Engineer: The target is Sterile alpha motif domain containing 13: MLTVDMENKENGSLDVKNSVENGRPPDPADWAVTDVVNYFRTAGFEEQANAFQEQEIDGKSLLLMTRNDVLTGLSLKLGPALKIYEYHVKPLQTQHLKNNSL

The starting design is an 80-residue minibinder: SSEEEARELVREVAKSMIEEILERAMKIERLIGLLEMVASSPDVSPSLARMARSVAERLRRVLDDFDGVLAYLKSVANSQ

A model of the two together, with the target as the first chain:
């Protein structure tokens, strides 16, 4: 039974999957460009992973990207870009901040 | 000049609309996720699952349609 009311007040009860749901998202801080590209290819975004290669986005760059960098800055169609941001970039960034919180 | 002020206003409106569309698109994606979860649930009837999938598919087409609008608004926002 699904009883979640989520898009309007907080997003905490949307359990729509990120690609690493069965564990914590990895920390991309030391990823080379090839590691970033392979992450998105493995996650099912093979076509979109090319944009990360073309823009030479390494892990540190991935951690600094804004929502708009992902949604409008990589020349991706909006649908895939939304999934990439919501289920991958944002969780990776959030987990990194947690890992580096004292 | 008043023409320069009008051009800047049009650029500012385009930028504001881009932000509004992106914010709405994120909410639509989250709703699509909920519908897909409903469609996959063993607790819902087949007819409800089909309805949820149909709505989700229509909402994805709306998101696809935003691509053209966003491309146009970006060109306006960056216009001289």
């Amino acid at each position: 039974m699904l009883t979640v009311d989520m898009e309007n007040k907080e997003n905490g009860s949307l359990d729509v999957k990120n690609s690493v749901e069965n564990g914590r998202p990895p920390d991309p801080a030391d990823w080379a460009v090839t590691d970033v590209v392979n992450y998105f290819r493995t996650a099912g975004f093979e076509e979109q992973a090319n944009a990360f290669q073309e823009q030479e986005i390494d892990g540190k760059s991935l951690l600094l990207m804004t929502r708009n960098d992902v949604l409008t800055g990589l020349s991706l169609k909006l649908g895939p870009a939304l999934k990439i941001y919501e289920y991958h970039v944002k969780p990776l960034q959030t987990q990194h901040l947690k890992n580096n919180s004292l | 000049s008043s023409e320069e002020e009008a051009r800047e206003l049009v650029r500012e409106v385009a930028k504001s609309m881009i932000e509004e569309i992106l914010e709405r698109a994120m909410k639509i994606e989250r709703l699509i996720g909920l519908l897909e979860m409903v469609a996959s649930s063993p607790d819902v009837s087949p007819s409800l699952a089909r309805m949820a999938r149909s709505v989700a598919e229509r909402l994805r087409r709306v998101l696809d349609d935003f691509d053209g609008v966003l491309a146009y608004l970006k060109s306006v926002a960056n216009s001289q």

Where do they meet?

Analyst: Two binder helices cover a mostly helical target site, where Leu71, Leu78 and Leu82 lie among charged residues including Arg67, Lys83 and Glu86. Every structure and binding effect here is computed, and none is measured. Each mutant is built on the best binder so far, the template.

Engineer: Take leucine 63 to glutamate, phenylalanine 66 to tyrosine and lysine 74 to arginine, in helix 2. The originals touch target Leu82, Leu78 and Thr72, respectively. Does this mutant bind less or more avidly?

Analyst: Far less avidly, by prediction, with no reliable pose. A charge beside target Leu82 may be costly, though the edits aren't separated.

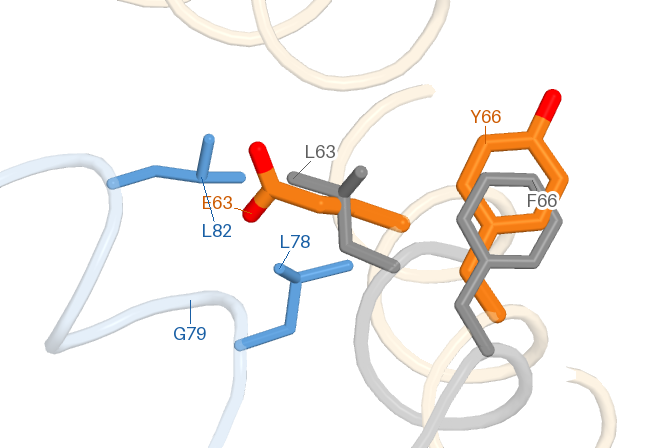
Leucine 63 to glutamate and phenylalanine 66 to tyrosine near target Leu78, Gly79 and Leu82, with old side chains gray, new ones orange and target residues blue. Each close-up shows one of several predicted models, with close polar atoms joined by dashes; only those that persist from model to model count as bonds in the text.

Engineer: Binder Leu22 rests against target Leu71 and Thr72, Glu29 against Leu82 and Tyr87, and Asp67 against Lys77 and the Leu78 backbone. Is binding lower or higher after leucine 22 to glutamine, glutamate 29 to aspartate and aspartate 67 to asparagine?

Analyst: Much lower, as modelled, and the binder's placement is uncertain. Losing hydrophobic packing at position 22 may contribute.

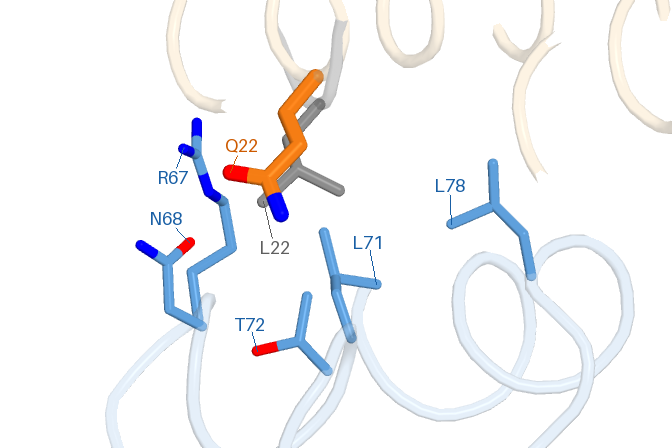
Leucine 22 to glutamine, overlaid on the template's pose, with target Arg67, Asn68, Leu71, Thr72 and Leu78.

Engineer: I need a binder at least as good as the template. Does leucine 22 to arginine, beside target Leu71 and Thr72, with leucine 63 to methionine, beside target Leu82, clear that bar?

Analyst: No, it's predicted to fall short. The binder shifts: its Arg22 touches target Leu71 and hydrogen-bonds to Asn68, its Met63 meets target Leu78, and its Ala25 and Glu29 leave target Leu82. Nearby target Arg67 may repel the new arginine.

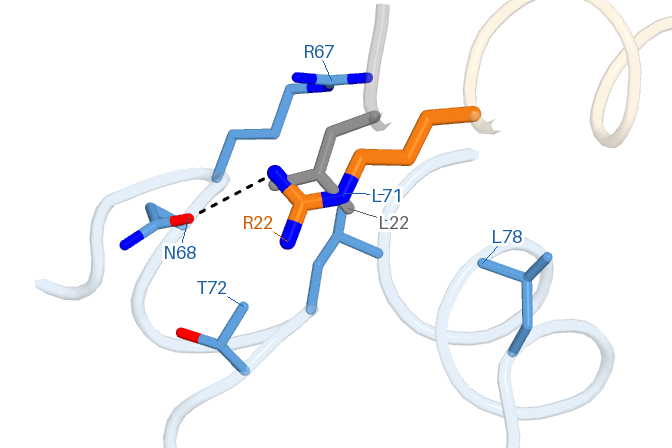
Leucine 22 to arginine, with target Arg67, Asn68, Leu71, Thr72 and Leu78.

Engineer: Does phenylalanine 66 to tyrosine alone, against target Leu78, reduce affinity?

Analyst: No, predicted affinity seems steady. The ring still covers Leu78, so the first mutant's loss probably involves its other edits. The template keeps phenylalanine.

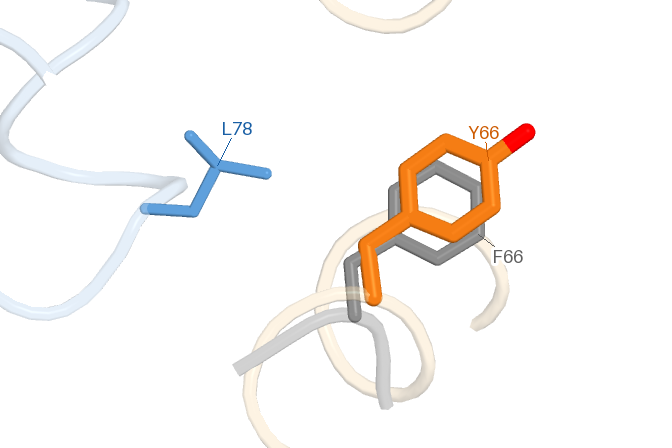
Phenylalanine 66 to tyrosine, with target Leu78.

Engineer: I'm considering ordering arginine 30 to glycine. That helix 1 arginine forms a salt bridge with target Glu86, near Lys90. Better or worse?

Analyst: Neither, predicted binding is about the same, so the template stands. Glycine makes no lasting contact. Perhaps relief from Lys90's like charge offsets the lost bridge.

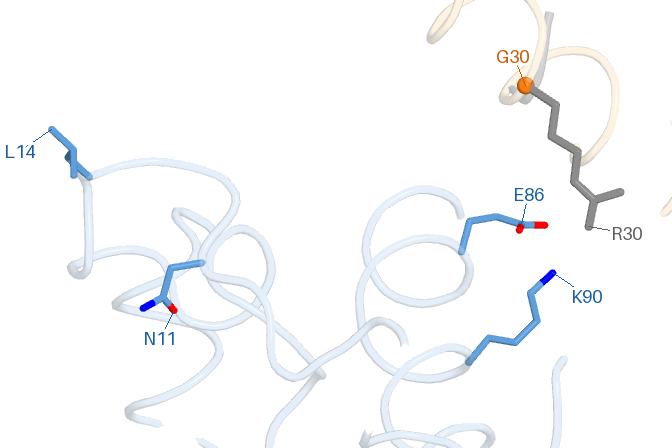
Arginine 30 to glycine, with target Asn11, Leu14, Glu86 and Lys90.

Engineer: Consider arginine 30 to tyrosine, glycine 33 to methionine and leucine 34 to tryptophan. Only the arginine has a steady partner, target Glu86. Is binding less or more avid?

Analyst: Far less avid in the prediction, which settles on no dependable pose. The added bulk may crowd the interface.

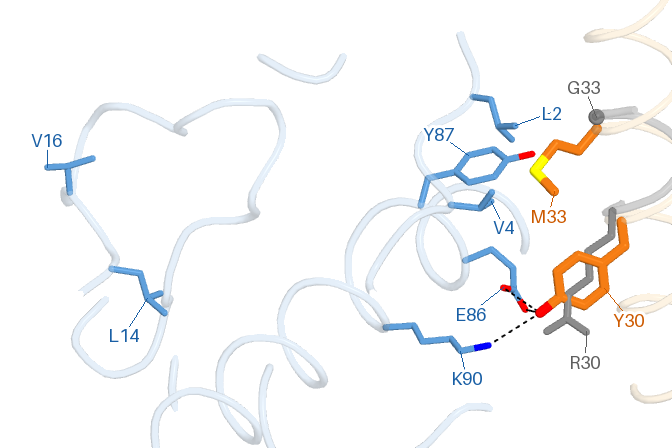
Arginine 30 to tyrosine and glycine 33 to methionine, with target Leu2, Val4, Leu14, Val16, Glu86, Tyr87 and Lys90.

Engineer: Is binding lower or higher after arginine 30 to tyrosine, leucine 63 to glutamate and aspartate 67 to glutamate? The originals engage target Glu86, Leu82, and Lys77 with Leu78, respectively.

Analyst: Predicted binding is far lower, without a trustworthy pose. Burying glutamate against target Leu82 is again a suspect, but any of the three could contribute.

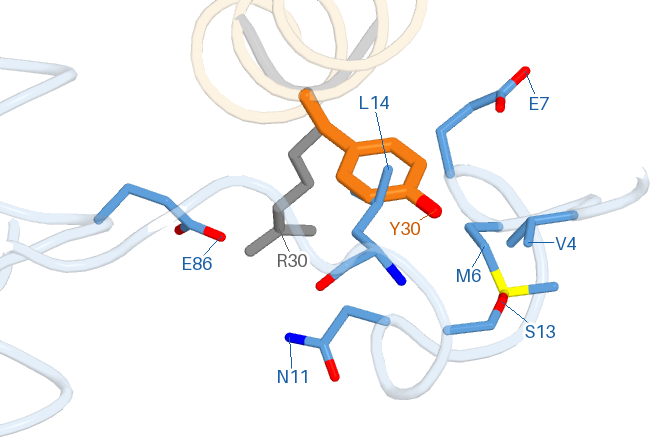
Arginine 30 to tyrosine, overlaid on the template's pose, with target Val4, Met6, Glu7, Asn11, Ser13, Leu14 and Glu86.

Engineer: Take lysine 27 to glutamate, methionine 37 to glutamine and arginine 60 to phenylalanine. The first two lack steady contacts, and the arginine sits near target Lys83. Does this at least match the template?

Analyst: No, modelled binding falls short. Binder Phe60 only grazes Lys83, and binder Arg30 loses its bridge to target Glu86. Since glycine 30 tolerates that loss, the contacts don't explain the drop.

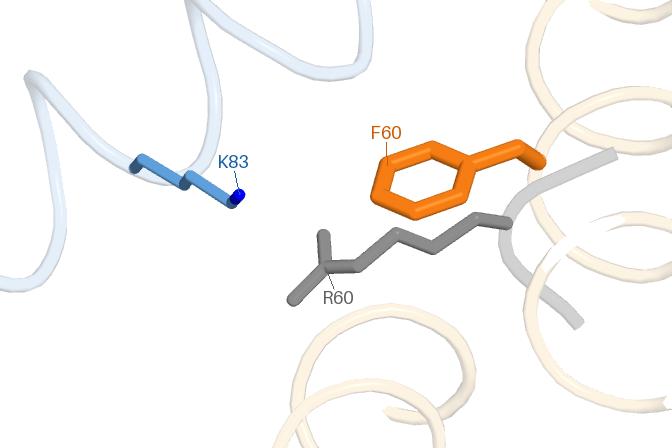
Arginine 60 to phenylalanine, with target Lys83.

Engineer: Binder Leu31 has no steady target partner. Does leucine 31 to methionine reduce affinity?

Analyst: No, computed affinity seems unchanged, probably because methionine finds no partner either. The edit isn't kept.

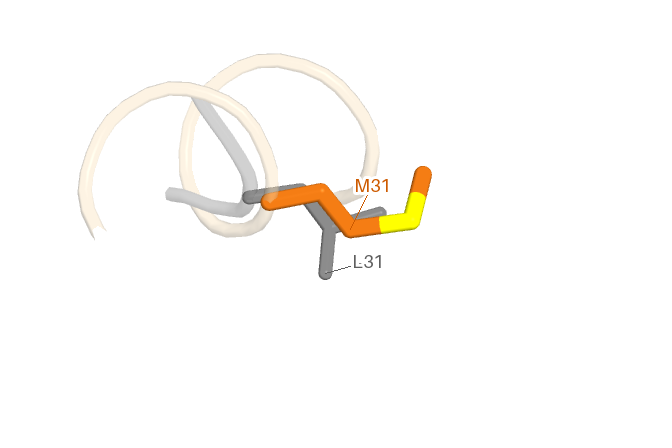
Leucine 31 to methionine, with the old binder overlaid on the new pose and no target residue close enough to draw.

Engineer: What about ordering glutamate 23 to aspartate, glutamate 29 to asparagine and aspartate 64 to glutamate? Binder Glu23 brushes target Arg67, Glu29 lies against target Leu82 and Tyr87, and Asp64 has no steady contact. Better or worse?

Analyst: Better; predicted binding improves, and this becomes the template. Binder Asp23 forms a salt bridge with Arg67, Asn29 keeps the Leu82 contact, and Glu64 stays unengaged. Binder Leu22 and Asp67 gain packing against target Arg67 and Leu78, respectively. The bridge is a plausible cause, though not isolated.

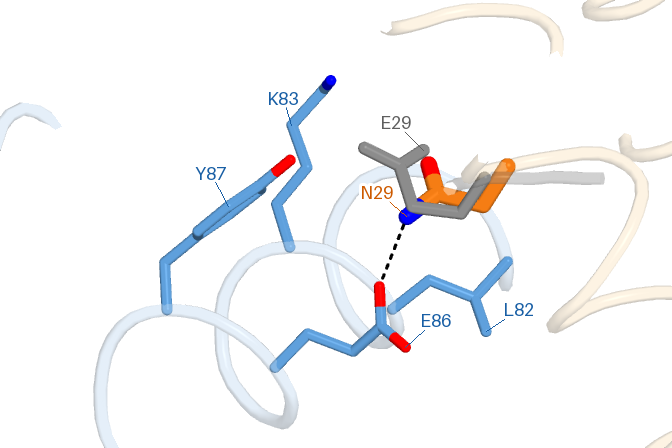
Glutamate 29 to asparagine, with target Leu82, Lys83, Glu86 and Tyr87.

Engineer: With aspartate 23 to arginine, at that bridge to target Arg67, does the mutant bind less or more avidly?

Analyst: Less avidly, as computed. Arginine holds no steady contact, and both packing gains disappear. That suggests Arg67 prefers an acidic partner here.

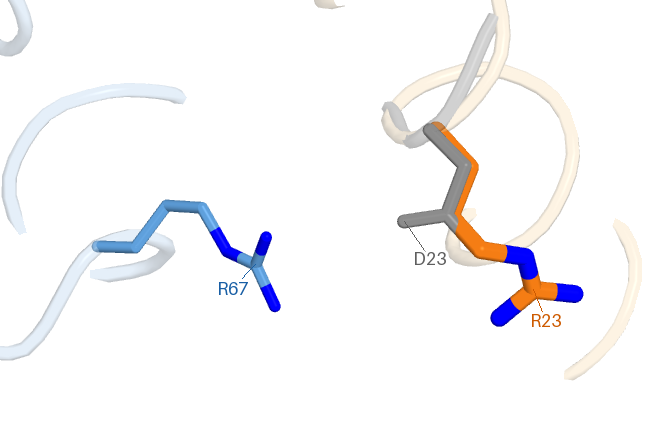
Aspartate 23 to arginine, with target Arg67.

Engineer: Binder Ala25 nestles against target Leu78 and Leu82. Is binding lower or higher after alanine 25 to glycine?

Analyst: Higher, by prediction, so the template takes glycine. It only skims Leu82, and the same two packing gains vanish. The contacts don't account for this improvement.

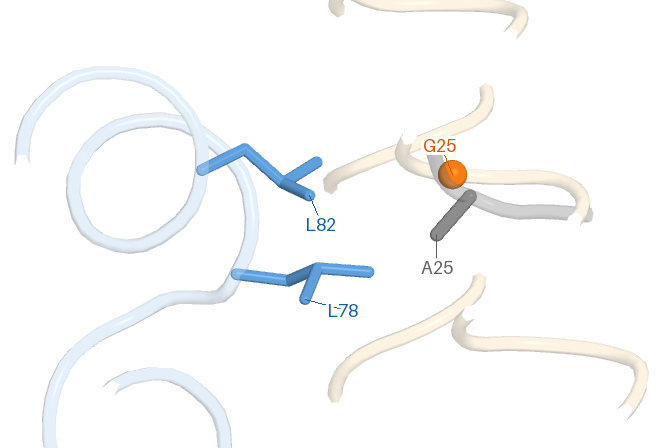
Alanine 25 to glycine, with target Leu78 and Leu82.

Engineer: Binder Arg60 now lacks a steady contact, while Phe66 touches target Leu78. Does arginine 60 to aspartate with phenylalanine 66 to tyrosine meet the template's standard?

Analyst: Yes, it's predicted to surpass it, and both edits carry forward. Tyrosine stays against Leu78, and aspartate lightly touches target Lys83. Tyrosine alone is neutral in the starting design, so the charge reversal near Lys83 is the likelier contributor.

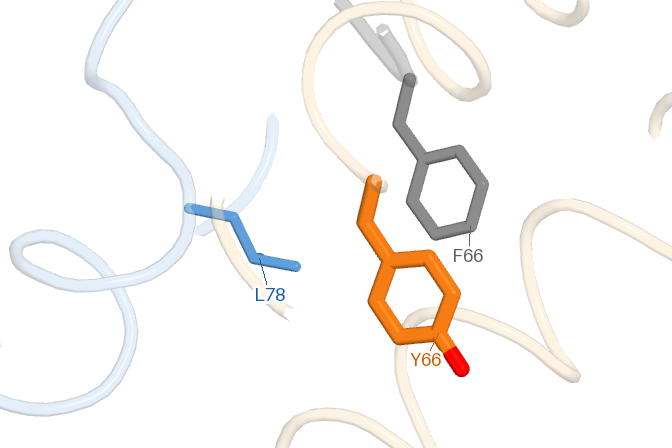
Phenylalanine 66 to tyrosine, with target Leu78.

Engineer: Binder Leu22 contacts target Leu71 and Thr72, while Gly25 and Asp60 graze target Leu82 and Lys83. Do leucine 22 to arginine, glycine 25 to aspartate and aspartate 60 to serine together reduce affinity?

Analyst: Yes, modelled affinity seems to fall sharply, and no convincing pose emerges. Two new charges facing the target's leucines are a likely problem.

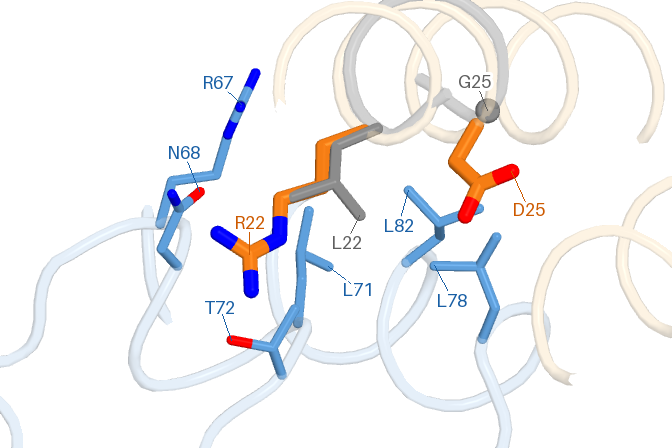
Leucine 22 to arginine and glycine 25 to aspartate, overlaid on the template's pose, with target Arg67, Asn68, Leu71, Thr72, Leu78 and Leu82.

Engineer: I might order leucine 70 to phenylalanine. That helix 2 leucine leans on target Leu78. Better or worse?

Analyst: Worse; expected binding drops. The ring reaches target Thr72 as well as Leu78, and binder Asp60 gains a bridge to target Lys83, but binder Lys74 loses its hydrogen bond to the Thr72 backbone. The ring may be too bulky here.

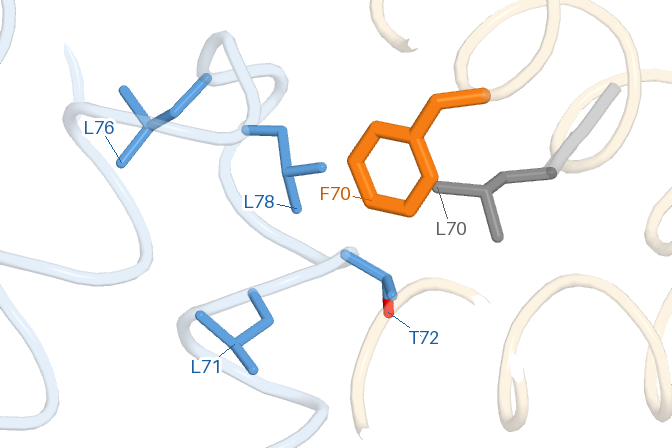
Leucine 70 to phenylalanine, with target Leu71, Thr72, Leu76 and Leu78.

Engineer: Binder Asp65 holds no steady target contact. Does aspartate 65 to glutamate make it bind less or more avidly?

Analyst: About equally avidly, by prediction, so the template stays. Glutamate is also unengaged. Binder Lys74 loses the same hydrogen bond, suggesting that this loss alone doesn't explain the previous mutant.

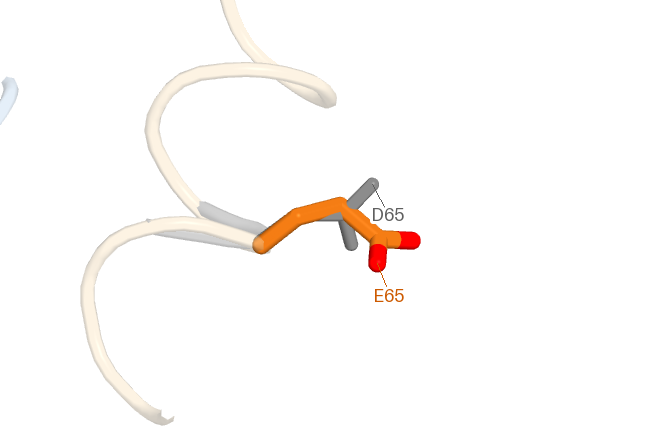
Aspartate 65 to glutamate, with no target residue close enough to draw.

Engineer: Which design is best overall?

Analyst: The current template: SSEEEARELVREVAKSMIEEILDRGMKINRLIGLLEMVASSPDVSPSLARMARSVAERLDRVLEDYDGVLAYLKSVANSQ

It carries Asp23, Gly25, Asn29, Asp60, Glu64 and Tyr66. It is predicted to bind far better than the start, with a confidently modelled interface.

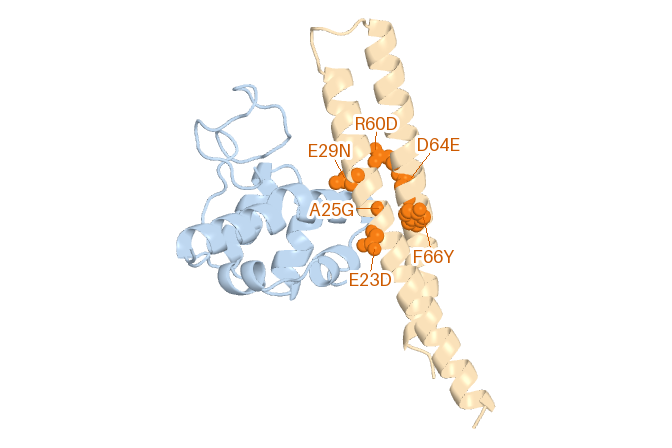
The final complex, with the target pale blue, the binder pale orange and side chains that differ from the start as orange spheres.

Engineer: What does this target want from a binder?

Analyst: The predictions favor a hydrophobic center: binder Leu22 against target Leu71, Met26 and Leu63 against target Leu82, and Leu70 and an aromatic residue at 66 against target Leu78. Around it they favor acids, with binder Glu19 and Asp23 pairing with target Arg67, binder Asp67 bonding to the target's Leu78 backbone, and probably binder Asp60 near target Lys83. Glycine is preferred to alanine at 25, while the salt bridge from binder Arg30 appears dispensable.

They disfavor arginine at binder position 23 and phenylalanine at 70. Less certainly, because those edits come in groups, they disfavor polar or charged side chains at 22, 25 and 63, and combined bulky replacements at 30, 33 and 34.